The target was a bacterial thioredoxin-like fold domain-containing protein. Its binding site consisted of a largely nonpolar helix face and the neighboring loops, which carried several charged side chains.

Target sequence: MKKIYIFGKPTCSVCKDAYNKIRYFKEKKDFNAEVIYFDMESVDGLTEGAYCEVFDIPTIIIFDEQKKELARWVKKPPISEEFLPYL

Starting nanobody: QLQLVESGGGLVQAGGSMRLSCAASGTISGYLVGWHRQAPGKQRELVARIYLGETYYDDSVKGRFTISRDNTKNTVYLQMNSLKVEDTAVYYCAAFVADPSNPYRFHTYWGQGTQVTVSS

The predicted pose of the binder on its target:
């Protein structure tokens, strides 16, 4: 199963908006990917952000089933036409 | 501008123990701090990290290595026990943190590394 990582913070409205939009499209399109939000203020979120080299938020990353990075968007979240081809 | 200086490396016999230190030039109490290593001809890999009292270890070192923090000395330690030849590498300290002026930006600070050599 592919994974979509979304890195953000509670005070980042663009981050929340990106997460909500991608989750909405998952519910509507039922694409076979796990959508995971990482809060950079939390232990797990900051740790994963460091591992993925997330230097700006929002950052959205798509991984394949082998945890290989397929695409990354930094500061400006993708629209569906941009991210769906990777799923 | 945070500076990190590793120390404590050297030559040790297999089965032995060694403690690495990562001294920071300023407070690191809110930072994610990790130890990475790079063996000859290999990619740098995360060995252990500590953040707000929570720790993570790579499977290859679990039960043998312990990461800890002394906030009064702005220092992070890596206690390495039951050392193996495969642990031979340059060990780097790294700290990851939000930019104080832009909370939507993050930085990694790296030390220069300390050599650990495990002989059979």
């Amino acid at each position: 199963m592919k994974k979509i990582y979304i890195f953000g913070k509670p005070t980042c409205s663009v981050c929340k908006d990106a997460y909500n939009k991608i989750r909405y499209f998952k519910e509507k399109k039922d694409f076979n990917a796990e959508v995971i939000y990482f809060d950079m203020e939390s232990v797990d979120g900051l740790t994963e952000g460091a591992y993925c080299e997330v230097f700006d938020i929002p950052t959205i990353i798509i991984f394949d089933e082998q945890k290989k990075e397929l695409a990354r968007w930094v500061k400006k979240p993708p629209i569906s036409e941009e991210f769906l081809p990777y799923l | 501008q945070l500076q990190l200086v590793e120390s404590g490396g050297g030559l040790v016999q297999a089965g032995g123990s060694m403690r690495l230190s990562c001294a920071a030039s300023g407070t690191i109490s809110g930072y994610l701090v990790g130890w990475h290593r790079q063996a000859p001809g290999k990619q740098r890999e995360l060995v252990a990290r500590i953040y707000l009292g929570e720790t993570y270890y790579d499977d290859s070192v679990k039960g043998r290595f312990t990461i800890s923090r002394d906030n009064t000395k702005n220092t992070v330690y890596l206690q390495m026990n039951s050392l193996k030849v495969e642990d031979t590498a340059v060990y780097y300290c790294a700290a990851f943190v939000a930019d104080p002026s832009n909370p939507y930006r993050f930085h990694t600070y790296w030390g220069q590394g300390t050599q650990v050599t495990v002989s059979s």

All structures here were modeled, so read every effect on binding as a prediction rather than a measurement. Numbering runs sequentially along each chain, without an antibody scheme.

Initially, binder Leu32 in CDR1 and Arg49, Tyr51, Leu52 and Glu54 in CDR2 met the target helix. CDR3 supplied Phe96 and the stretch from Pro103 to Phe106, which reached the loops. Each nanobody mutant was built from and compared with the best design so far, the incumbent.

## Mutant 1: Tyr51Trp, Phe96Ile

Tyr51Trp with Phe96Ile was predicted to be a setback. Tryptophan kept tyrosine's packing against target Val43 and Leu46. Isoleucine still reached target Leu46 and Ala50 but lost Met40, Gly49 and Phe55, making it the more obvious suspect, though the pair could not settle that.

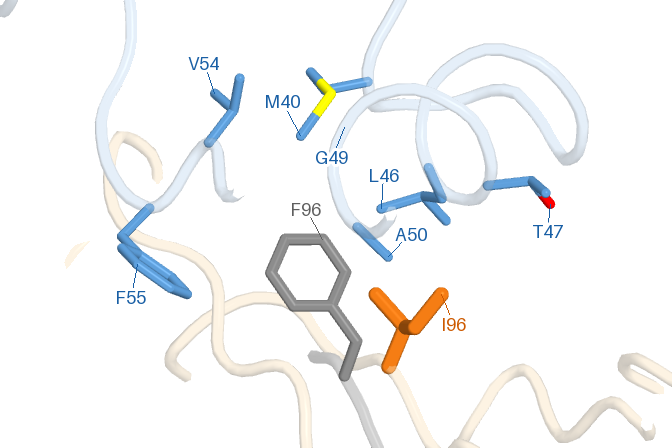
Phe96Ile is shown near target Met40, Leu46, Ala50 and Phe55, with the old side chain gray, the new one orange and target residues blue. Here and below, any dashes link polar atoms that lie close in one sampled model; the text follows the consensus of the predictions, so the two can differ.

## Mutant 2: Phe96Thr, Thr108Asn

In the modeled complex, Phe96Thr with Thr108Asn reduced affinity. Threonine only grazed target Leu46 and Ala50, where the ring had been well seated. Asn108 gained packing on target Ala50 and Phe55 and a hydrogen bond to the Val54 backbone, apparently too little to compensate.

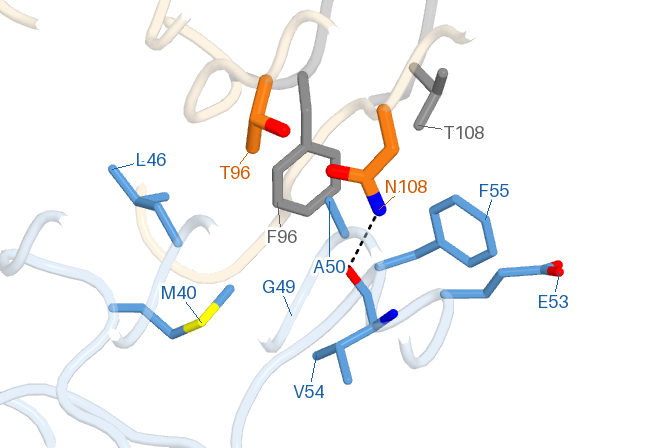
Phe96Thr and Thr108Asn appear with target Leu46, Ala50, Val54 and Phe55.

## Mutant 3: Leu32Asp, Glu54Gln

Following Leu32Asp and Glu54Gln, predicted affinity fell far below the incumbent's. Leu32 had covered target Leu46, Thr47 and Ala50, whereas aspartate touched only Leu46. Gln54 stayed against target Val43 and removed a like charge near Asp44. Any relief was probably outweighed by placing a carboxylate against a nonpolar surface.

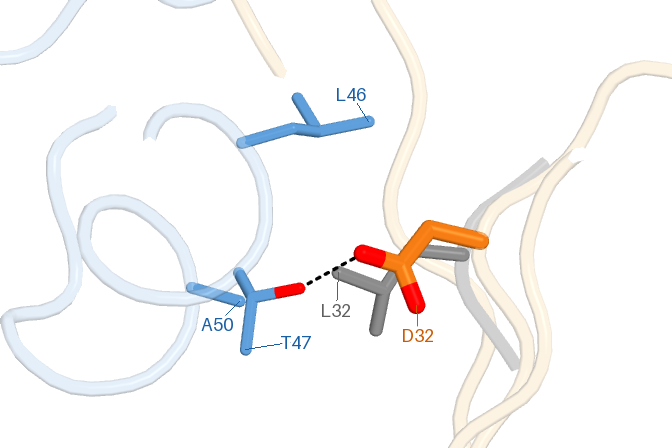
Leu32Asp is drawn beside target Leu46, Thr47 and Ala50.

## Mutant 4: Leu52Val, Phe106Leu

With Leu52Val and Phe106Leu, the nanobody was predicted to bind far less tightly. Leu52 had rested on target Val43, and Phe106 among target Met40, Leu46, Phe55 and Ile57. The mutant could not be placed reliably on the target, leaving no new contacts to interpret.

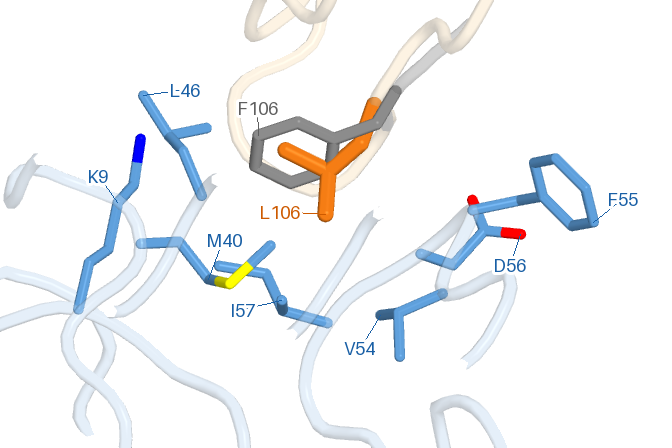
Phe106Leu is shown with target Met40, Leu46, Phe55 and Ile57.

## Mutant 5: Phe106Leu

For Phe106Leu alone, computed binding was sharply down. Again no dependable arrangement emerged, so this change was enough without Leu52Val. Leucine is hydrophobic but lacks the broad ring, which plausibly both filled this space and steadied the backbone hydrogen bond to target Phe55.

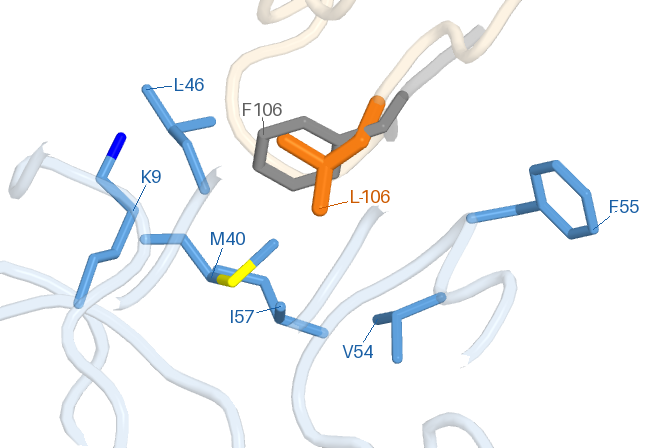
Phe106Leu appears among target Met40, Leu46, Val54, Phe55 and Ile57.

## Mutant 6: Phe96Leu

Phe96Leu was likely a setback for modeled binding. Like isoleucine, leucine retained target Leu46 and Ala50 while giving up Met40, Gly49 and Phe55. A new hydrogen bond from binder His36 to target Tyr51 did not rescue it. This isolated change suggested that position 96 needed a ring's reach.

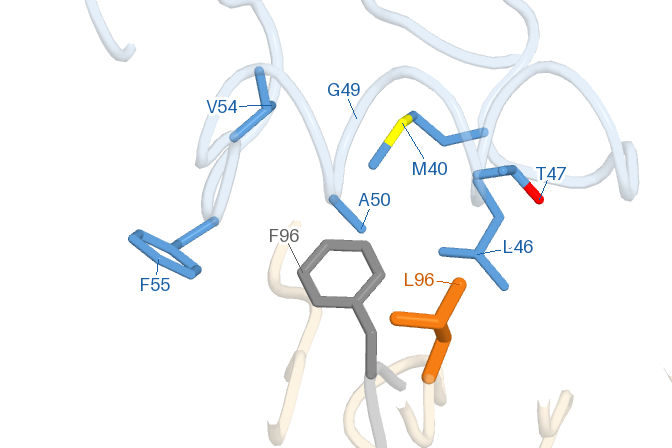
Phe96Leu is drawn with target Met40, Leu46, Gly49, Ala50 and Phe55.

## Mutant 7: Leu32Asp, Pro103Thr

Leu32Asp with Pro103Thr greatly reduced predicted affinity. Asp32 hydrogen-bonded to target Thr47 but packed only against Leu46, while Thr103 made a hydrogen bond to target Lys9, as proline's backbone had. Both Asp32 mutants had now fared badly, implicating the aspartate without isolating it.

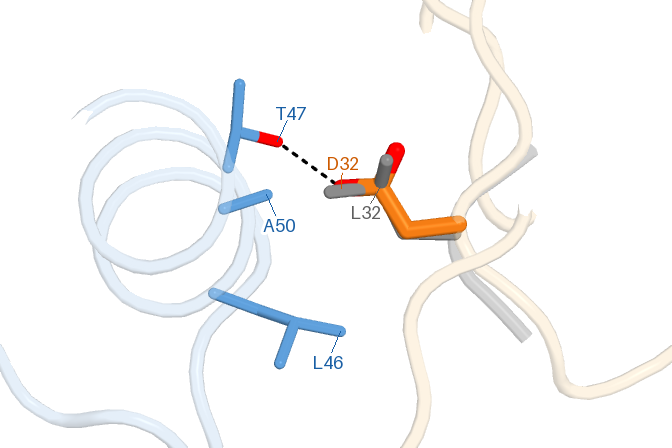
Leu32Asp appears alongside target Leu46, Thr47 and Ala50.

## Mutant 8: Phe96Tyr, Ala98Glu

After Phe96Tyr and Ala98Glu, computed affinity increased over the incumbent's. Tyrosine preserved the ring's packing, except on target Phe55, and added a hydrogen bond to the target Val54 backbone. Glu98 formed a salt bridge with target Lys9, where alanine had made no lasting contact. Either or both could explain the gain, and this mutant became the incumbent.

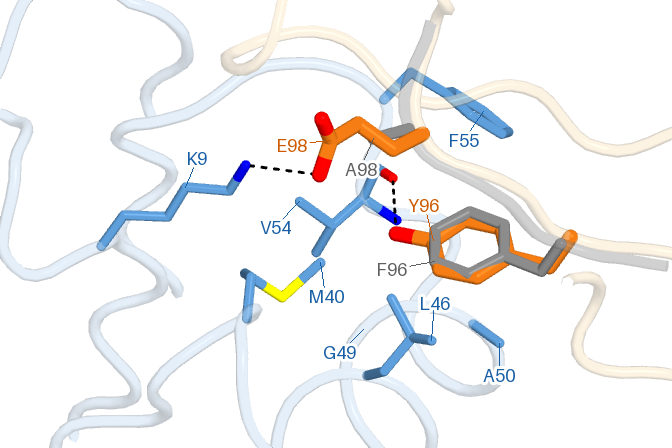
Phe96Tyr and Ala98Glu are shown with target Lys9, Met40, Leu46 and Val54.

## Mutant 9: Tyr51Leu, Phe106His

With Tyr51Leu and Phe106His, the binder was expected to hold the target far less tightly. Leu51 still met target Val43 and Leu46. His106 kept target Met40 and Phe55, including the backbone hydrogen bond, but lost Leu46 and Ile57. A smaller, more polar ring probably suited this greasy spot poorly.

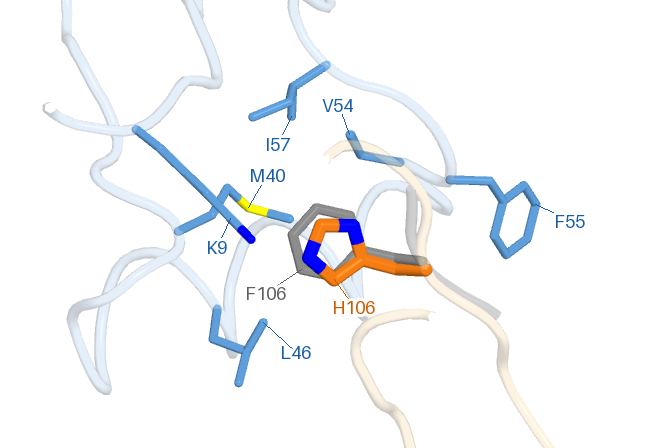
Phe106His is drawn among target Met40, Leu46, Phe55 and Ile57.

## Mutant 10: Ser29Ile

For Ser29Ile, predicted binding was essentially flat. Neither side chain at this CDR1 position engaged the target consistently, so the added hydrophobic surface presumably had nothing to rest on. The incumbent kept its serine.

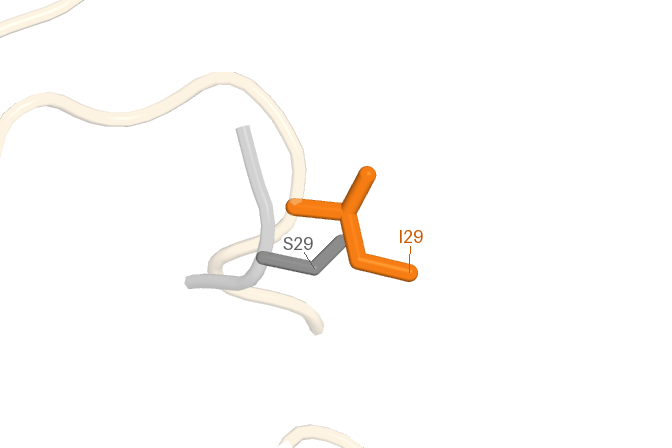
Ser29Ile is shown with no target residue near enough to draw.

## Mutant 11: Glu54Lys, Tyr96Ser

Glu54Lys with Tyr96Ser was predicted to be a major setback. Serine retained only target Leu46, losing the ring's other packing and the bond to Val54. Lys54 left target Val43 and found no steady partner, although binder Arg49 gained a salt bridge with target Asp44. Losing the ring seemed the likelier cause.

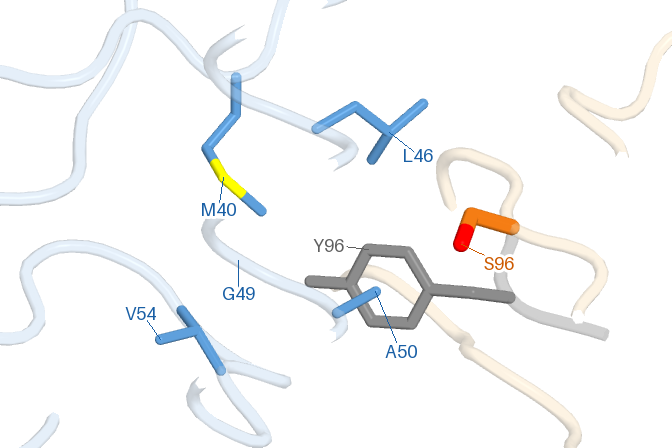
Tyr96Ser appears with target Met40, Leu46, Gly49, Ala50 and Val54.

## Mutant 12: Leu32Met

Leu32Met was an affinity-reducing change in the modeled complex. Methionine lay against target Leu46 and Thr47, just as leucine did in the incumbent, so the contacts did not explain the loss. Ordering a more flexible side chain may have carried a cost.

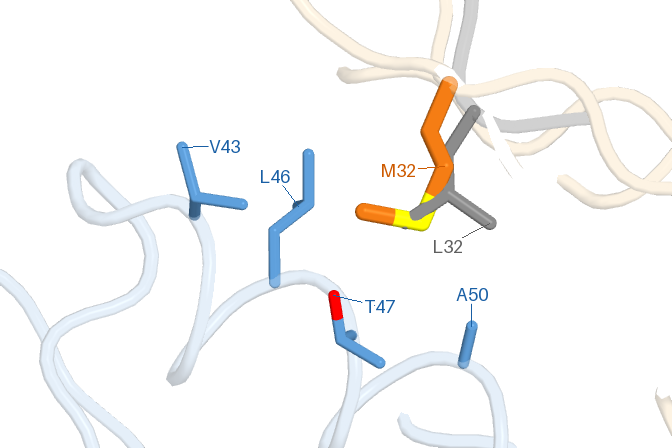
Leu32Met is drawn beside target Val43, Leu46, Thr47 and Ala50.

## Mutant 13: His107Tyr, Thr108Ser

Following His107Tyr and Thr108Ser, predicted affinity rose. Tyr107 brushed target Phe55, whereas histidine had lacked a steady contact. Ser108 settled against the same ring, which threonine had only skimmed, and binder Tyr96 also picked it up. A closer CDR3 fit around Phe55 was a plausible explanation, and both changes were carried forward.

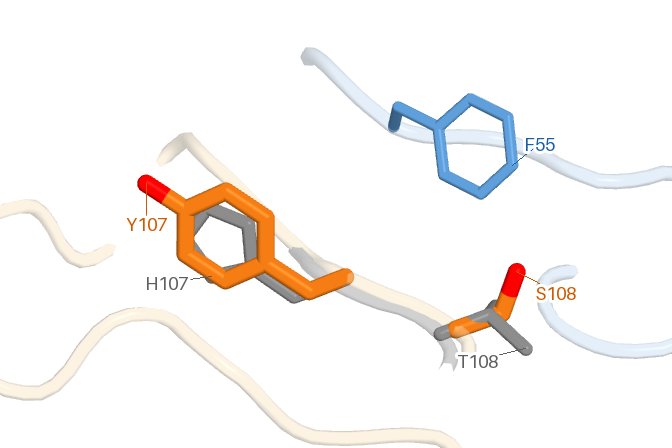
His107Tyr and Thr108Ser are shown with target Phe55.

## Mutant 14: Tyr104Phe, Arg105Gly

With Tyr104Phe and Arg105Gly, the modeled nanobody bound far less tightly. Tyr104 had packed against target Lys9, Cys12 and Ile57 and hydrogen-bonded to the Thr11 and Ile57 backbones. Arg105 had formed a salt bridge with target Asp56. Neither replacement held a stable contact, and the missing hydroxyl, lost charge and glycine's flexibility could all have contributed.

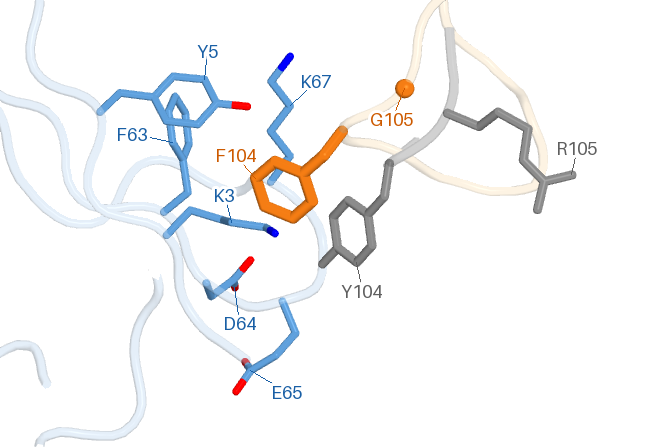
Tyr104Phe and Arg105Gly are shown with the old binder laid onto the new pose, near target Lys3, Tyr5, Phe63 and Glu65.

## Mutant 15: Phe106Asp

For Phe106Asp, expected binding was steeply down. No trustworthy pose emerged. Aspartate would have put a short, charged group where the ring had nestled among target Met40, Leu46, Phe55 and Ile57, probably sacrificing packing while adding the cost of burying a charge.

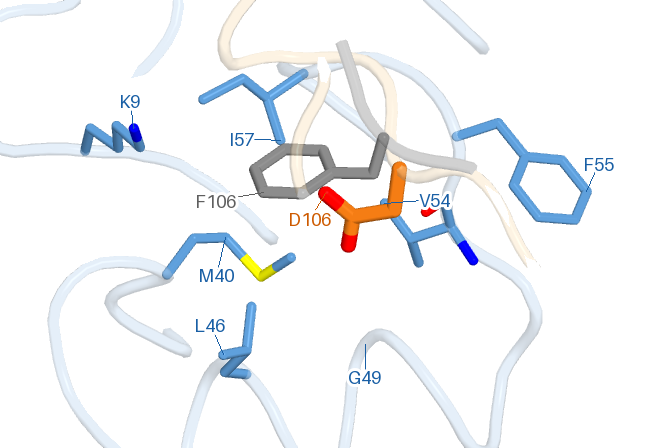
The Phe106Asp mutant is laid onto the earlier design's pose, beside target Met40, Leu46, Phe55 and Ile57.

## Mutant 16: Ser108Leu

Ser108Leu was predicted to be an improvement. Leucine kept the contact with target Phe55 and extended to Glu53, although binder Tyr96 lost its packing on Phe55. The larger side chain probably covered more of that ring and the glutamate's nonpolar stem. This became the incumbent.

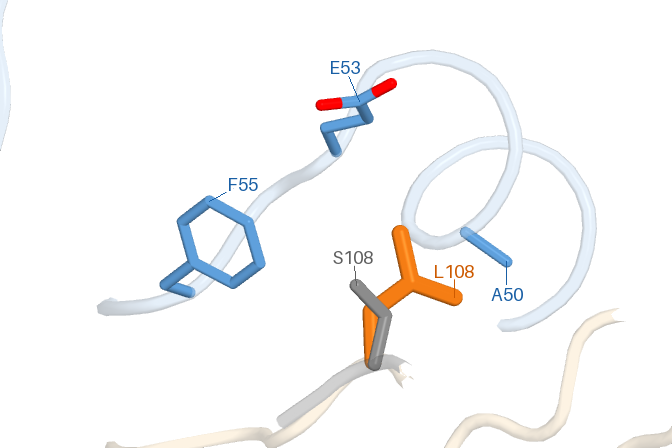
Ser108Leu appears with target Ala50, Glu53 and Phe55.

## Mutant 17: Tyr51Leu, Pro103Gln

Tyr51Leu with Pro103Gln reduced computed affinity. Leu51 kept target Val43 but lost Leu46, and the incumbent's salt bridge from framework Arg44 to target Glu53 disappeared. Gln103 preserved the backbone hydrogen bond to target Lys9 and added a bond to Thr11, apparently not enough to offset those losses or that of proline's rigidity.

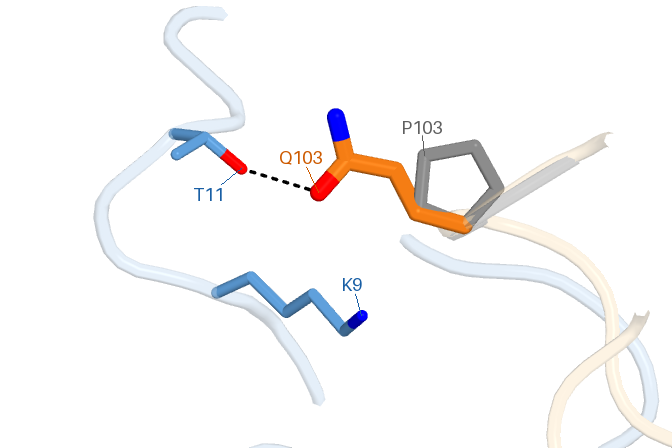
Pro103Gln is drawn with target Lys9 and Thr11.

## Mutant 18: Arg49Gln, Tyr51Phe

After Arg49Gln and Tyr51Phe, predicted affinity decreased greatly. Gln49 still packed against and hydrogen-bonded to target Thr47, and Phe51 still covered target Val43 and Leu46, so local contacts explained little. Elsewhere, binder Leu32 lost target Thr47 and binder Arg44 lost its salt bridge with target Glu53, perhaps reflecting a shifted fit.

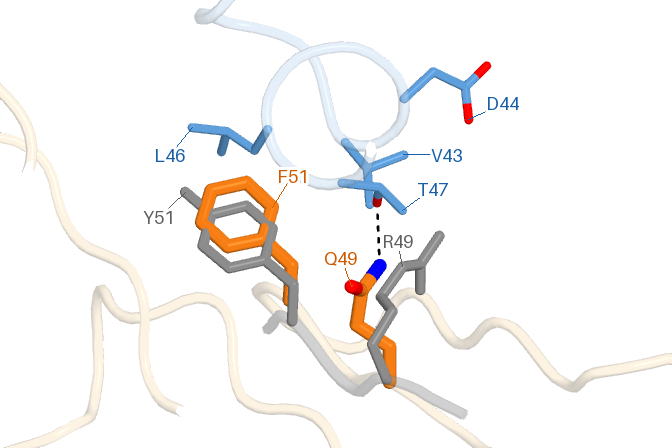
Arg49Gln and Tyr51Phe are shown with target Val43, Asp44, Leu46 and Thr47.

## The resulting design

The best design was mutant 16, which carried Phe96Tyr, Ala98Glu, His107Tyr and Thr108Leu relative to the start and was predicted to bind far better than it.

Final nanobody: QLQLVESGGGLVQAGGSMRLSCAASGTISGYLVGWHRQAPGKQRELVARIYLGETYYDDSVKGRFTISRDNTKNTVYLQMNSLKVEDTAVYYCAAYVEDPSNPYRFYLYWGQGTQVTVSS

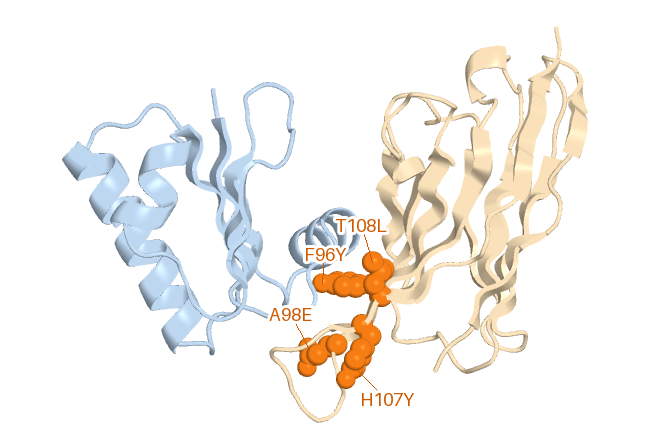
The whole final complex is shown with the target pale blue, the binder pale orange and side chains that differ from the start as orange spheres.

## What this target wanted

The predictions favored aromatic side chains at binder positions 96 and 106, against the nonpolar patch around target Met40 and Leu46. Position 106 did best as phenylalanine, while 96 took phenylalanine or tyrosine, the latter also bonding to the target Val54 backbone. Around this core, they favored Leu108 against target Phe55 and Glu53, and keeping Tyr104 and Arg105 together on the target loops. Glu98, opposite target Lys9, and Tyr107 each arrived in a favorable pair, so their individual worth remained uncertain.

Along the target helix, the models preferred binder Leu32, even over methionine, and keeping Arg49 and Tyr51, though neither of those was changed alone. They argued against aspartate on the nonpolar surfaces facing positions 32 and 106, against smaller nonaromatic side chains at 96 or 106, and against trading a well-seated ring for an extra polar contact elsewhere.